# Designing a Minibinder Against Ester Cyclase

Target, a bacterial ester cyclase: MTAKDVMLAWVEAFNRRDADTLVNLYHPDASNHQVAAGEPVVGRDAIIRDARGFFAAFPDSTTKLEAMHQDGEWVMIEWSGGATWRGEFAGRRPNGKTFHLRGCGFFQVVGGQIRFQRGYWDRAGWFLQLGIPVE

Starting minibinder: MNKIEITKEEFEAAAEKFIAKLNVSEQAKQAIASRLSNYYMVLEVKRDELRKMSKEEQQAFLDKFYDDAMKAVEQVVEEDKAAQ

Folding the sequences together gives this model.
């Protein structure tokens, strides 16, 4: 599978909230660095645990690929997406607010699996839309 | 409809008409539109590769492509019903 093929499979699994499929797309030693969230999450199990928590909190999440580019093992995307806050997240009770964001990301695909992921998105805008205090 | 050369504009116009007829929430309509747009990107990304394939291989891809897209639509419709 090309890096773009893996990315397309990832997006479709994400849009089904299918963590069981997502786990198979990651290397065991993969890292995911959502820069706005702080330090990288390291290890496939930790990455998927975070994904399961996100899906539980935002069960209608949808991602649209706005652009996708490949250079060798690397895929760079621009995405947009949103959801409704329906489950506990970050120690806070849901309030039913919706959000919509645009962001970008980088994925390194080695041997048909994601080895490295880094994402950029507007944390302040996200929190404001959800009614969470921005620090 | 079953051709590998469908343009983004043609695909989006057909998707818009299809979605408008669905009895689902506006949020579900937006989710379906996003899912179908991502399926068009699958076709767009594969187009050069598909052009090199036989007509039988192209048709096999298109049959699976539209089947998968419709399954995604059905999933969103089912989720929307459950949320009501």
């Amino acid at each position: 599978m090309t890096a773009k093929d893996v990315m397309l499979a990832w997006v479709e699994a994400f849009n089904r909230r299918d963590a069981d499929t997502l786990v198979n797309l990651y290397h065991p030693d993969a890292s995911n660095h959502q820069v706005a969230a702080g330090e990288p999450v390291v290890g496939r199990d930790a990455i998927i645990r975070d994904a399961r928590g996100f899906f539980a909190a935002f069960p209608d999440s949808t991602t649209k690929l706005e652009a996708m580019h490949q250079d060798g093992e690397w895929v760079m995307i621009e995405w947009s997406g949103g959801a409704t806050w329906r489950g506990e997240f970050a120690g806070r009770r849901p309030n039913g607010k919706t959000f919509h964001l645009r962001g970008c990301g980088f994925f390194q695909v080695v041997g048909g699996q994601i080895r490295f992921q880094r994402g950029y998105w507007d944390r302040a805008g996200w929190f404001l839309q959800l009614g969470i205090p921005v620090e | 409809m079953n051709k590998i050369e469908i343009t983004k504009e043609e695909f989006e116009a057909a998707a818009e008409k299809f979605i408008a007829k669905l009895n689902v929430s506006e949020q579900a309509k937006q989710a379906i539109a996003s899912r179908l747009s991502n399926y068009y990107m699958v076709l767009e990304v594969k187009r050069d590769e598909l052009r090199k394939m036989s007509k039988e291989e192209q048709q096999a891809f298109l049959d699976k492509f539209y089947d998968d897209a419709m399954k995604a639509v059905e999933q969103v419709v089912e989720e929307d019903k459950a949320a009501q």

Every structure described here, and every gain, loss or lack of change, is a computational estimate and not a laboratory measurement.

## N38R and Y39F

The starting design was the first incumbent, meaning the best design so far. Both substitutions fell in the binder's second helix. N38 hydrogen-bonded to the backbone of the target's T63 and L65, while its neighbour Y39 hydrogen-bonded to the target's E12 and packed against it.

The double mutant was predicted to bind far more weakly, and the incumbent stayed. The model found no reliable placement for it, so no new contacts can be read. Arginine is larger than asparagine and charged, which may not have suited position 38, but the pair was not separated here.

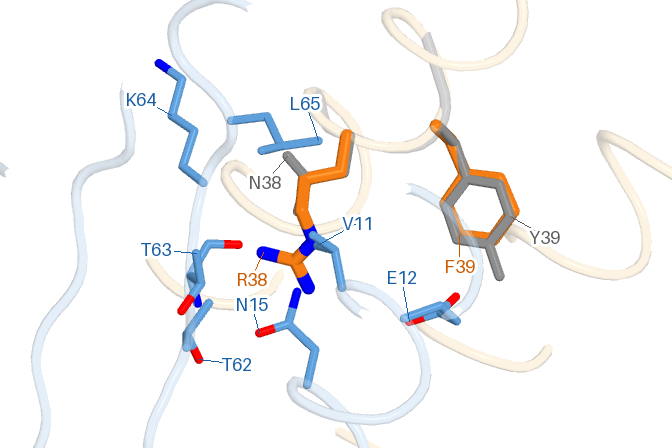
N38R and Y39F, laid onto the earlier design's pose, near the target's V11, E12, N15, T62, T63, K64 and L65; old side chains are gray, new ones orange and target residues blue. Dashes in these pictures mark polar contacts in a single prediction; the text goes by what most predictions agree on, which may be fewer bonds.

## F11Y

F11 sat in the binder's first helix and had no steady contact with the target. The substitution added a hydroxyl group to an aromatic ring.

This mutant was predicted to bind more tightly and became the new incumbent, carrying Y11 forward. Y11 did not touch the target either, so the contacts do not explain the gain.

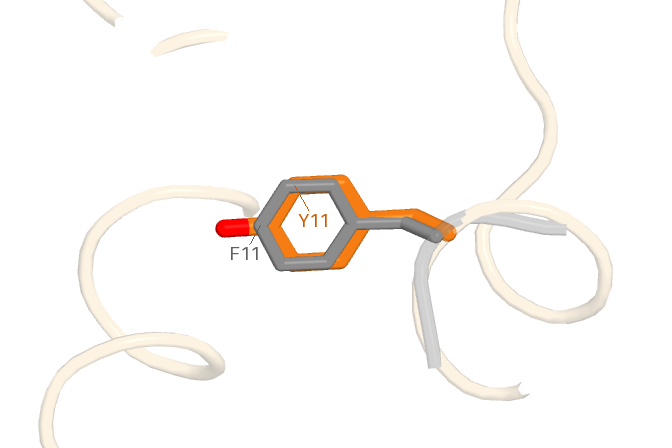
F11Y, with no target residue close enough to be drawn.

## S37Y, N38E and K46W

All three positions lay in helix 2. S37 made only slight contact with the target's K64, N38 held the backbone of T63 and L65, and K46 formed a salt bridge with the target's D5.

Together the substitutions were predicted to be strongly deleterious, and the incumbent was kept. The modelled complex had no dependable arrangement. One likely factor is that tryptophan has no positive charge with which to pair with D5, though the trial cannot apportion the loss among the three.

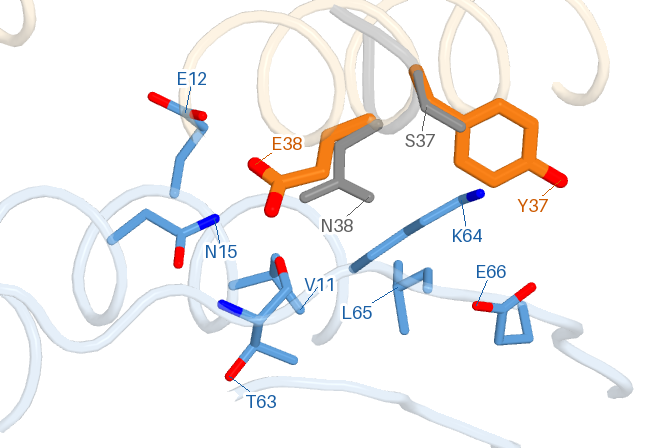
S37Y and N38E, laid onto the earlier design's pose, near the target's V11, E12, N15, T63, K64, L65 and E66.

## R35F, V42L and A72L

R35, in helix 2, formed a salt bridge with the target's E12, hydrogen-bonded to the backbone of N15 and packed on N15. V42, farther along the same helix, packed on the target's L8. A72, in helix 3, made slight contact with E12.

The modelled interface deteriorated severely, and the mutant was dropped. No trustworthy pose emerged. Phenylalanine cannot replace arginine's charge opposite E12, which probably hurt, but the other two changes may have contributed.

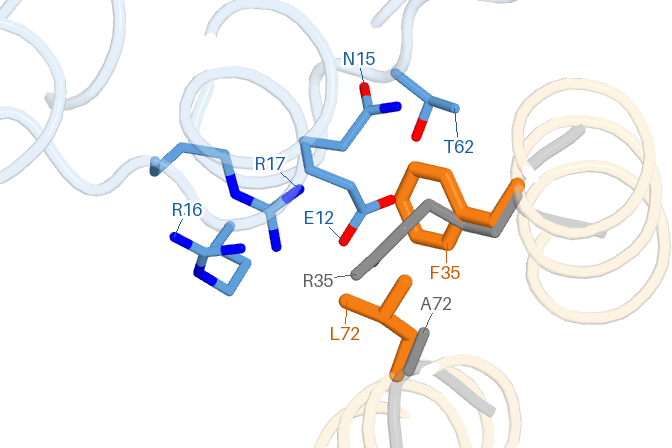
R35F and A72L, laid onto the earlier design's pose, near the target's E12, N15, R16, R17 and T62.

## R35K and V42R

Here position 35 kept a positive charge, whereas position 42 gained one. In the incumbent, R35 bridged to E12 and held N15, and V42 packed on L8.

The mutant was predicted to bind much more weakly, so the incumbent remained. Again the model could not place the binder with confidence. A charged arginine is a poor match for the greasy side chain of L8, which may be part of the reason; whether lysine would serve at position 35 was left open.

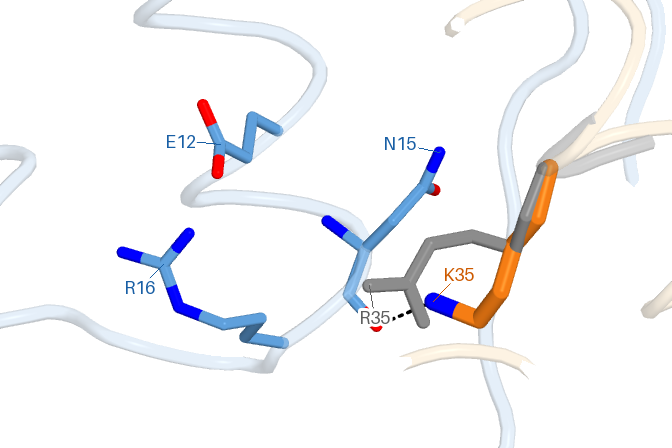
R35K near the target's E12, N15 and R16.

## M41V

M41 sat in helix 2 and packed on the target's L8, L65, A67 and M68. This single substitution kept the side chain hydrophobic but made it shorter.

It was predicted to be very harmful, and M41 was retained. The binder no longer had a well-defined docked position. Because nothing else changed, the loss belongs to this substitution, and valine's smaller size probably left it unable to fill the space methionine had occupied.

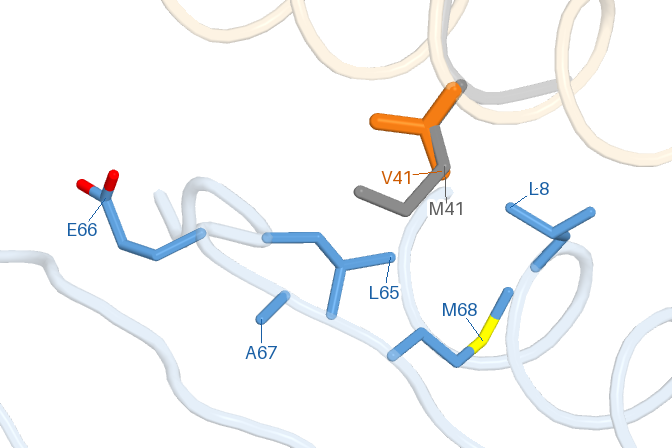
M41V, laid onto the earlier design's pose, near the target's L8, L65, E66, A67 and M68.

## V42L and A72V

V42 packed on the target's L8, and A72 made slight contact with E12. Both substitutions stayed nonpolar while adding bulk.

Binding was predicted to be greatly impaired, and neither change was carried forward. With no reliable pose, the contacts cannot show which one mattered. Extra size at one or both positions may have been the difficulty.

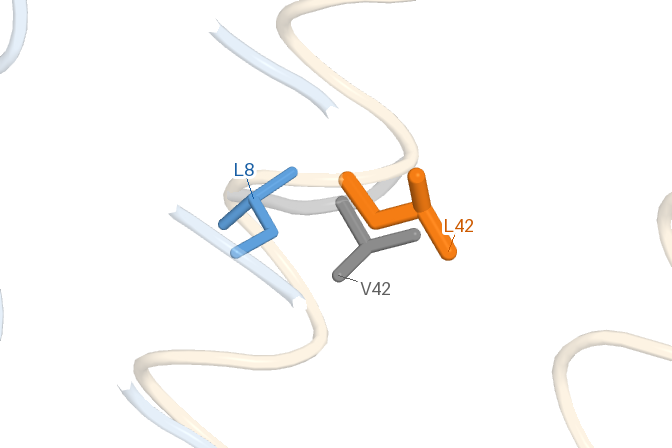
V42L near the target's L8.

## Q27P and Y39F

Q27, in helix 2, hydrogen-bonded to the target's D60, which lies in a loop. Y39 hydrogen-bonded to E12 and packed on it.

This pair was predicted to be beneficial, and the mutant became the incumbent with P27 and F39. P27 had no steady target contact, while F39 still packed on E12 without the hydrogen bond. The lost hydrogen bonds do not explain an improvement, and the two effects were not separated. The result does show that F39 can be tolerated, which makes N38R the likelier culprit in the earlier N38R and Y39F mutant.

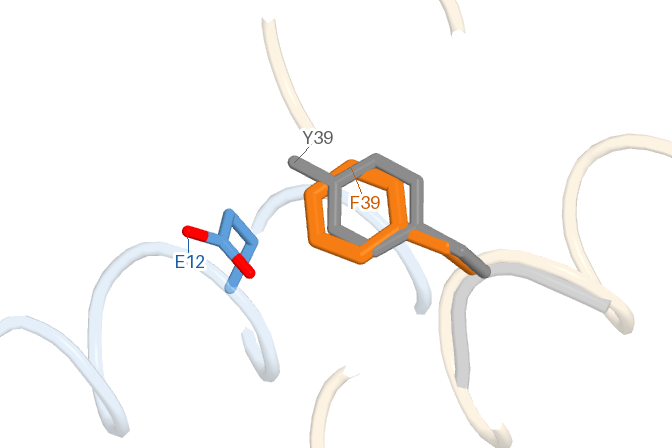
Y39F near the target's E12.

## A31K

A31 sat in helix 2 and made only slight contact with the target's T62. The substitution introduced a longer side chain with a positive charge.

The modelled interface improved, and K31 joined the incumbent. K31 formed a salt bridge with the target's D60 and packed on D60 and T62; the binder's R35 also gained packing on T62. Attraction between opposite charges is the probable reason for the gain.

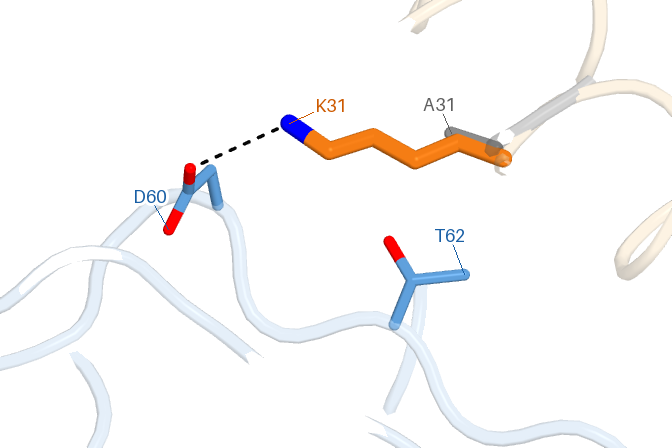
A31K near the target's D60 and T62.

## K31A and V45A

The first substitution undid the previous one, giving up K31's contacts with D60 and T62. The second shortened V45, a helix 2 residue that packed on the target's K4 and L8.

The mutant was predicted to bind far more weakly, and the incumbent stayed. A31 and A45 each made only slight contact with the target, and M41 lost its packing on L8. Restoring A31 alone would have returned the previous incumbent, so a fall this large suggests that V45A added to the damage, probably because alanine is too small to pack well there.

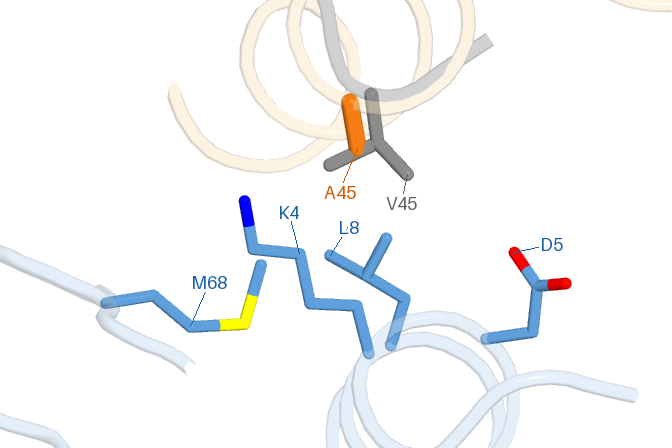
V45A near the target's K4, D5, L8 and M68.

## K3L

K3 lay in a loop near the start of the binder, with no steady contact with the target. Leucine replaced its charge with a nonpolar side chain.

The substitution was predicted to be neutral, and the incumbent was kept unchanged. L3 made no steady target contact either, which fits the lack of effect.

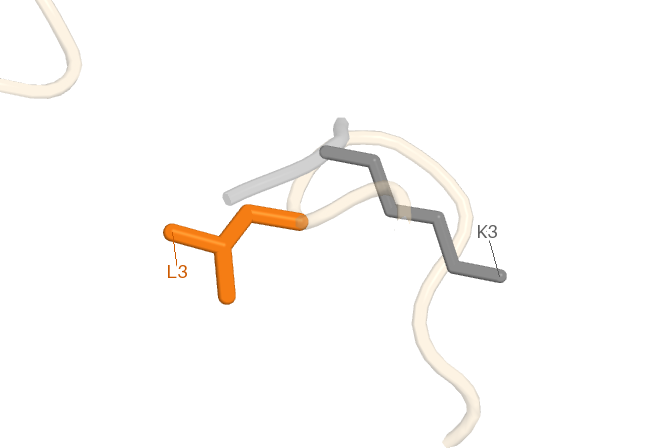
K3L, with no target residue close enough to be drawn.

## K17E

K17, in helix 1, also lacked steady contact with the target. Glutamate reversed its charge.

This mutant was predicted to be about equal to the incumbent, which stayed in place. E17 remained clear of the target, so the reversal had no evident partner there to attract or repel.

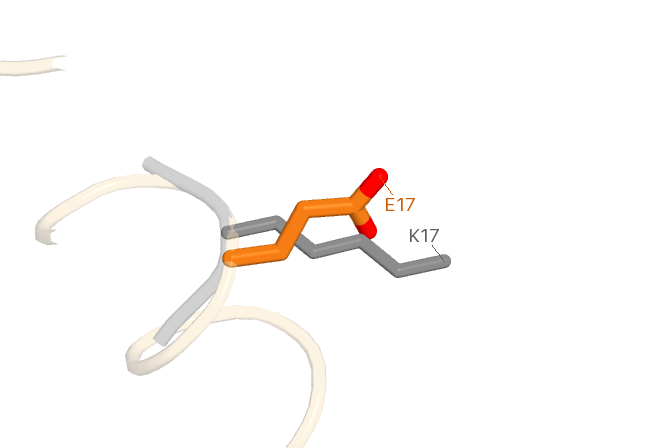
K17E, with no target residue close enough to be drawn.

## K3L, K17E and F65Y

This mutant combined the two preceding substitutions with F65Y in helix 3. None of the three original residues had steady contact with the target.

The combination was predicted to improve binding, and all three substitutions entered the incumbent. None of the new side chains touched the target. Since K3L and K17E were each neutral alone, F65Y is a reasonable candidate for the gain, but it was never tested by itself and the contacts offer no explanation.

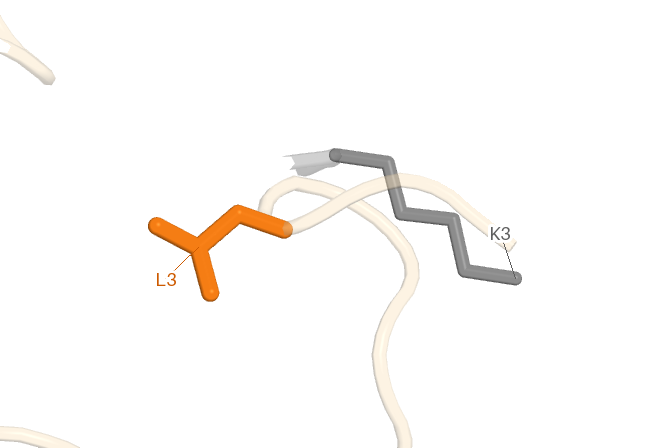
K3L, with no target residue close enough to be drawn.

## P27A, K31A and M41V

P27 had no steady target contact. K31 bridged to D60 and packed on T62, and M41 packed on L8, L65 and M68.

The mutant was predicted to bind more weakly, and the incumbent held. A27 still touched nothing, A31 kept its packing on T62 but not the salt bridge, and V41 kept only L8. The smaller, uncharged side chains probably account for the lost contacts, though the trial cannot weigh one against another.

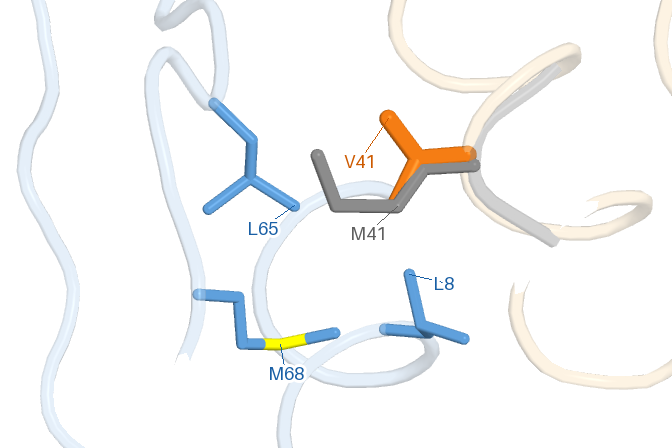
M41V near the target's L8, L65 and M68.

## A72H

A72 sat in helix 3, making slight contact with the target's E12. Histidine was larger and polar.

Alone, this substitution was predicted to be highly deleterious, and A72 was kept. H72 actually packed on more of the target, reaching E12, N15 and R16. However, R35 lost its salt bridge with E12, and the binder's D68 came close to E12, placing like charges together. The bulkier residue probably disturbed a better arrangement, a reminder that more contact is not always better contact.

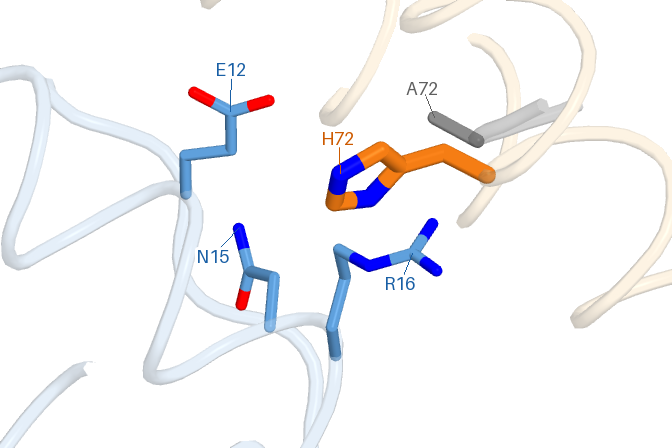
A72H near the target's E12, N15 and R16.

## K46R

K46 formed a salt bridge with the target's D5. Arginine preserved the positive charge in a larger side chain.

The mutant was nevertheless predicted to bind far more weakly, so K46 stayed. R46 made only glancing contact with D5, and the salt bridge was gone. Charge alone was evidently not enough in the model; arginine's different size and shape may have fitted poorly.

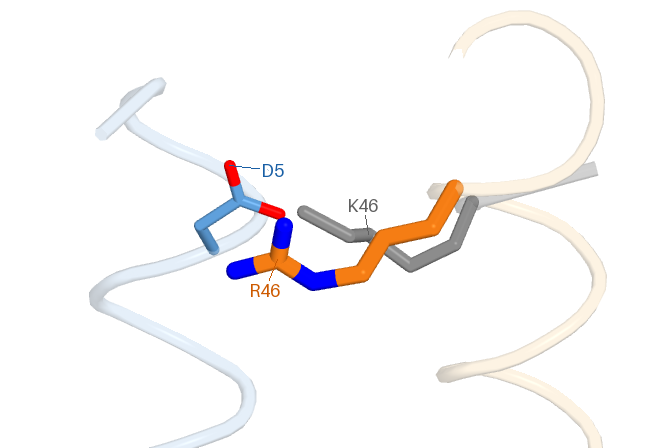
K46R near the target's D5.

## K31Y

K31 bridged to D60 and packed on T62. Tyrosine offered an aromatic ring but no positive charge.

The modelled interface deteriorated sharply, and K31 was retained. Y31 hydrogen-bonded to the backbone of N15 and packed on N15 and T62, yet R35 lost its own hydrogen bond to the N15 backbone and F39 no longer packed on E12. The new contacts apparently did not make up for these losses and for the missing charge opposite D60.

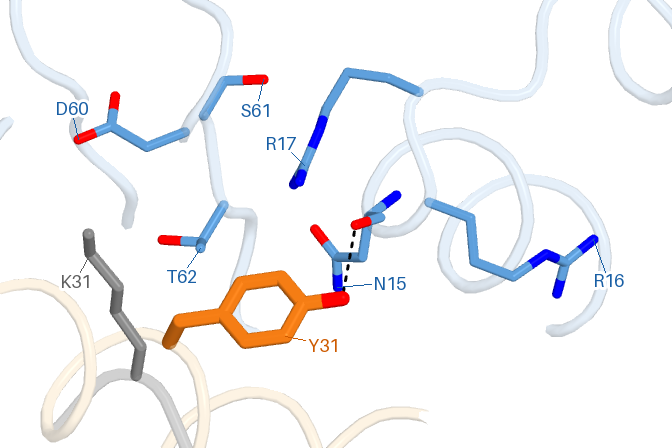
K31Y near the target's N15, R16, R17, D60, S61 and T62.

## K31E and R35L

K31 paired with D60. R35 paired with E12, hydrogen-bonded to the N15 backbone and packed on N15 and T62, despite lying close to the like-charged R17 of the target.

The double mutant was predicted to be severely impaired, and the incumbent stayed. The model gave no firm docking arrangement. Glutamate would be expected to repel D60, and leucine cannot pair with E12, but the two effects were not isolated.

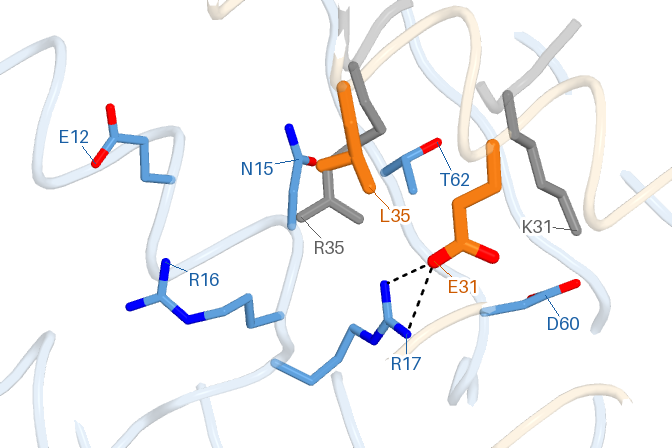
K31E and R35L near the target's E12, N15, R16, R17, D60 and T62.

## K31S, R35V and N38V

These substitutions removed two positive charges and one amide side chain from helix 2. K31 and R35 paired with D60 and E12, and N38 hydrogen-bonded to the backbone of T63 and L65.

Binding was predicted to be weaker, and the incumbent was kept. The binder settled in a different pose: S31 had no steady target contact, V35 packed on Q113, and V38 packed on N24 and L25. Losing the charged and polar anchors together probably favored the shift.

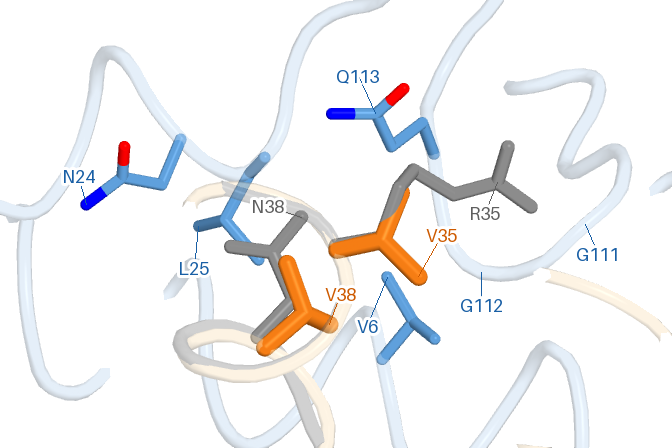
R35V and N38V, with the old binder laid onto the new pose, near the target's V6, N24, L25, G111, G112 and Q113.

## The final design

The last incumbent was the overall best, predicted to bind far more tightly than the starting design. It carried K3L, F11Y, K17E, Q27P, A31K, Y39F and F65Y.

Final minibinder: MNLIEITKEEYEAAAEEFIAKLNVSEPAKQKIASRLSNFYMVLEVKRDELRKMSKEEQQAFLDKYYDDAMKAVEQVVEEDKAAQ

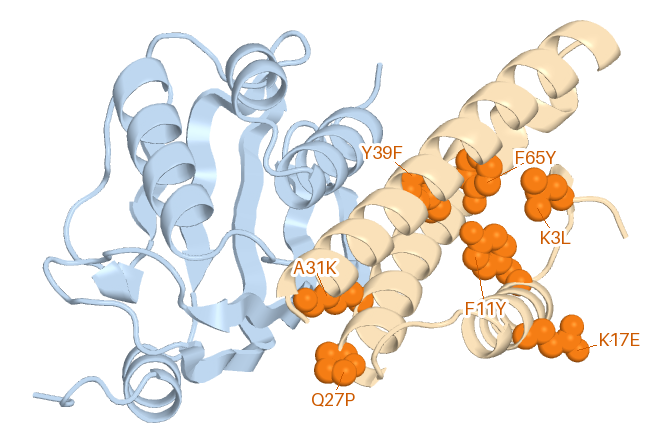
The whole final complex, with the target pale blue, the binder pale orange and the side chains that differ from the start shown as orange spheres.

## What this target wants from a binder

The predictions favor a second helix that sets positive charges against the target's acidic residues and hydrophobic side chains against L8, L65 and M68. Lysine suits position 31, opposite D60; alanine was less favorable and tyrosine much worse. Lysine also suits position 46, opposite D5, where even arginine failed alone. Arginine at 35 appears valuable for E12 and N15, but it was replaced only alongside other residues.

Methionine is favored at 41, since valine alone was very harmful. Valine is the safest choice at 42 and 45, though neither was tested by itself. Asparagine at 38 is likewise the cautious choice for holding the backbone of T63 and L65: every mutant that changed it did worse, always in company. Phenylalanine is acceptable at 39.

Position 72 seems to need a small residue; histidine alone was very harmful, and larger nonpolar residues appeared only in unsuccessful combinations. S34 packs on K64 and E79 bridges to R17, but neither was varied. Away from the interface, positions 3 and 17 tolerated change, while the gains involving 11 and 65 remain unexplained by contacts. The predictions advise against acidic residues facing D60, lost charge opposite D5 or E12, and added bulk at 72.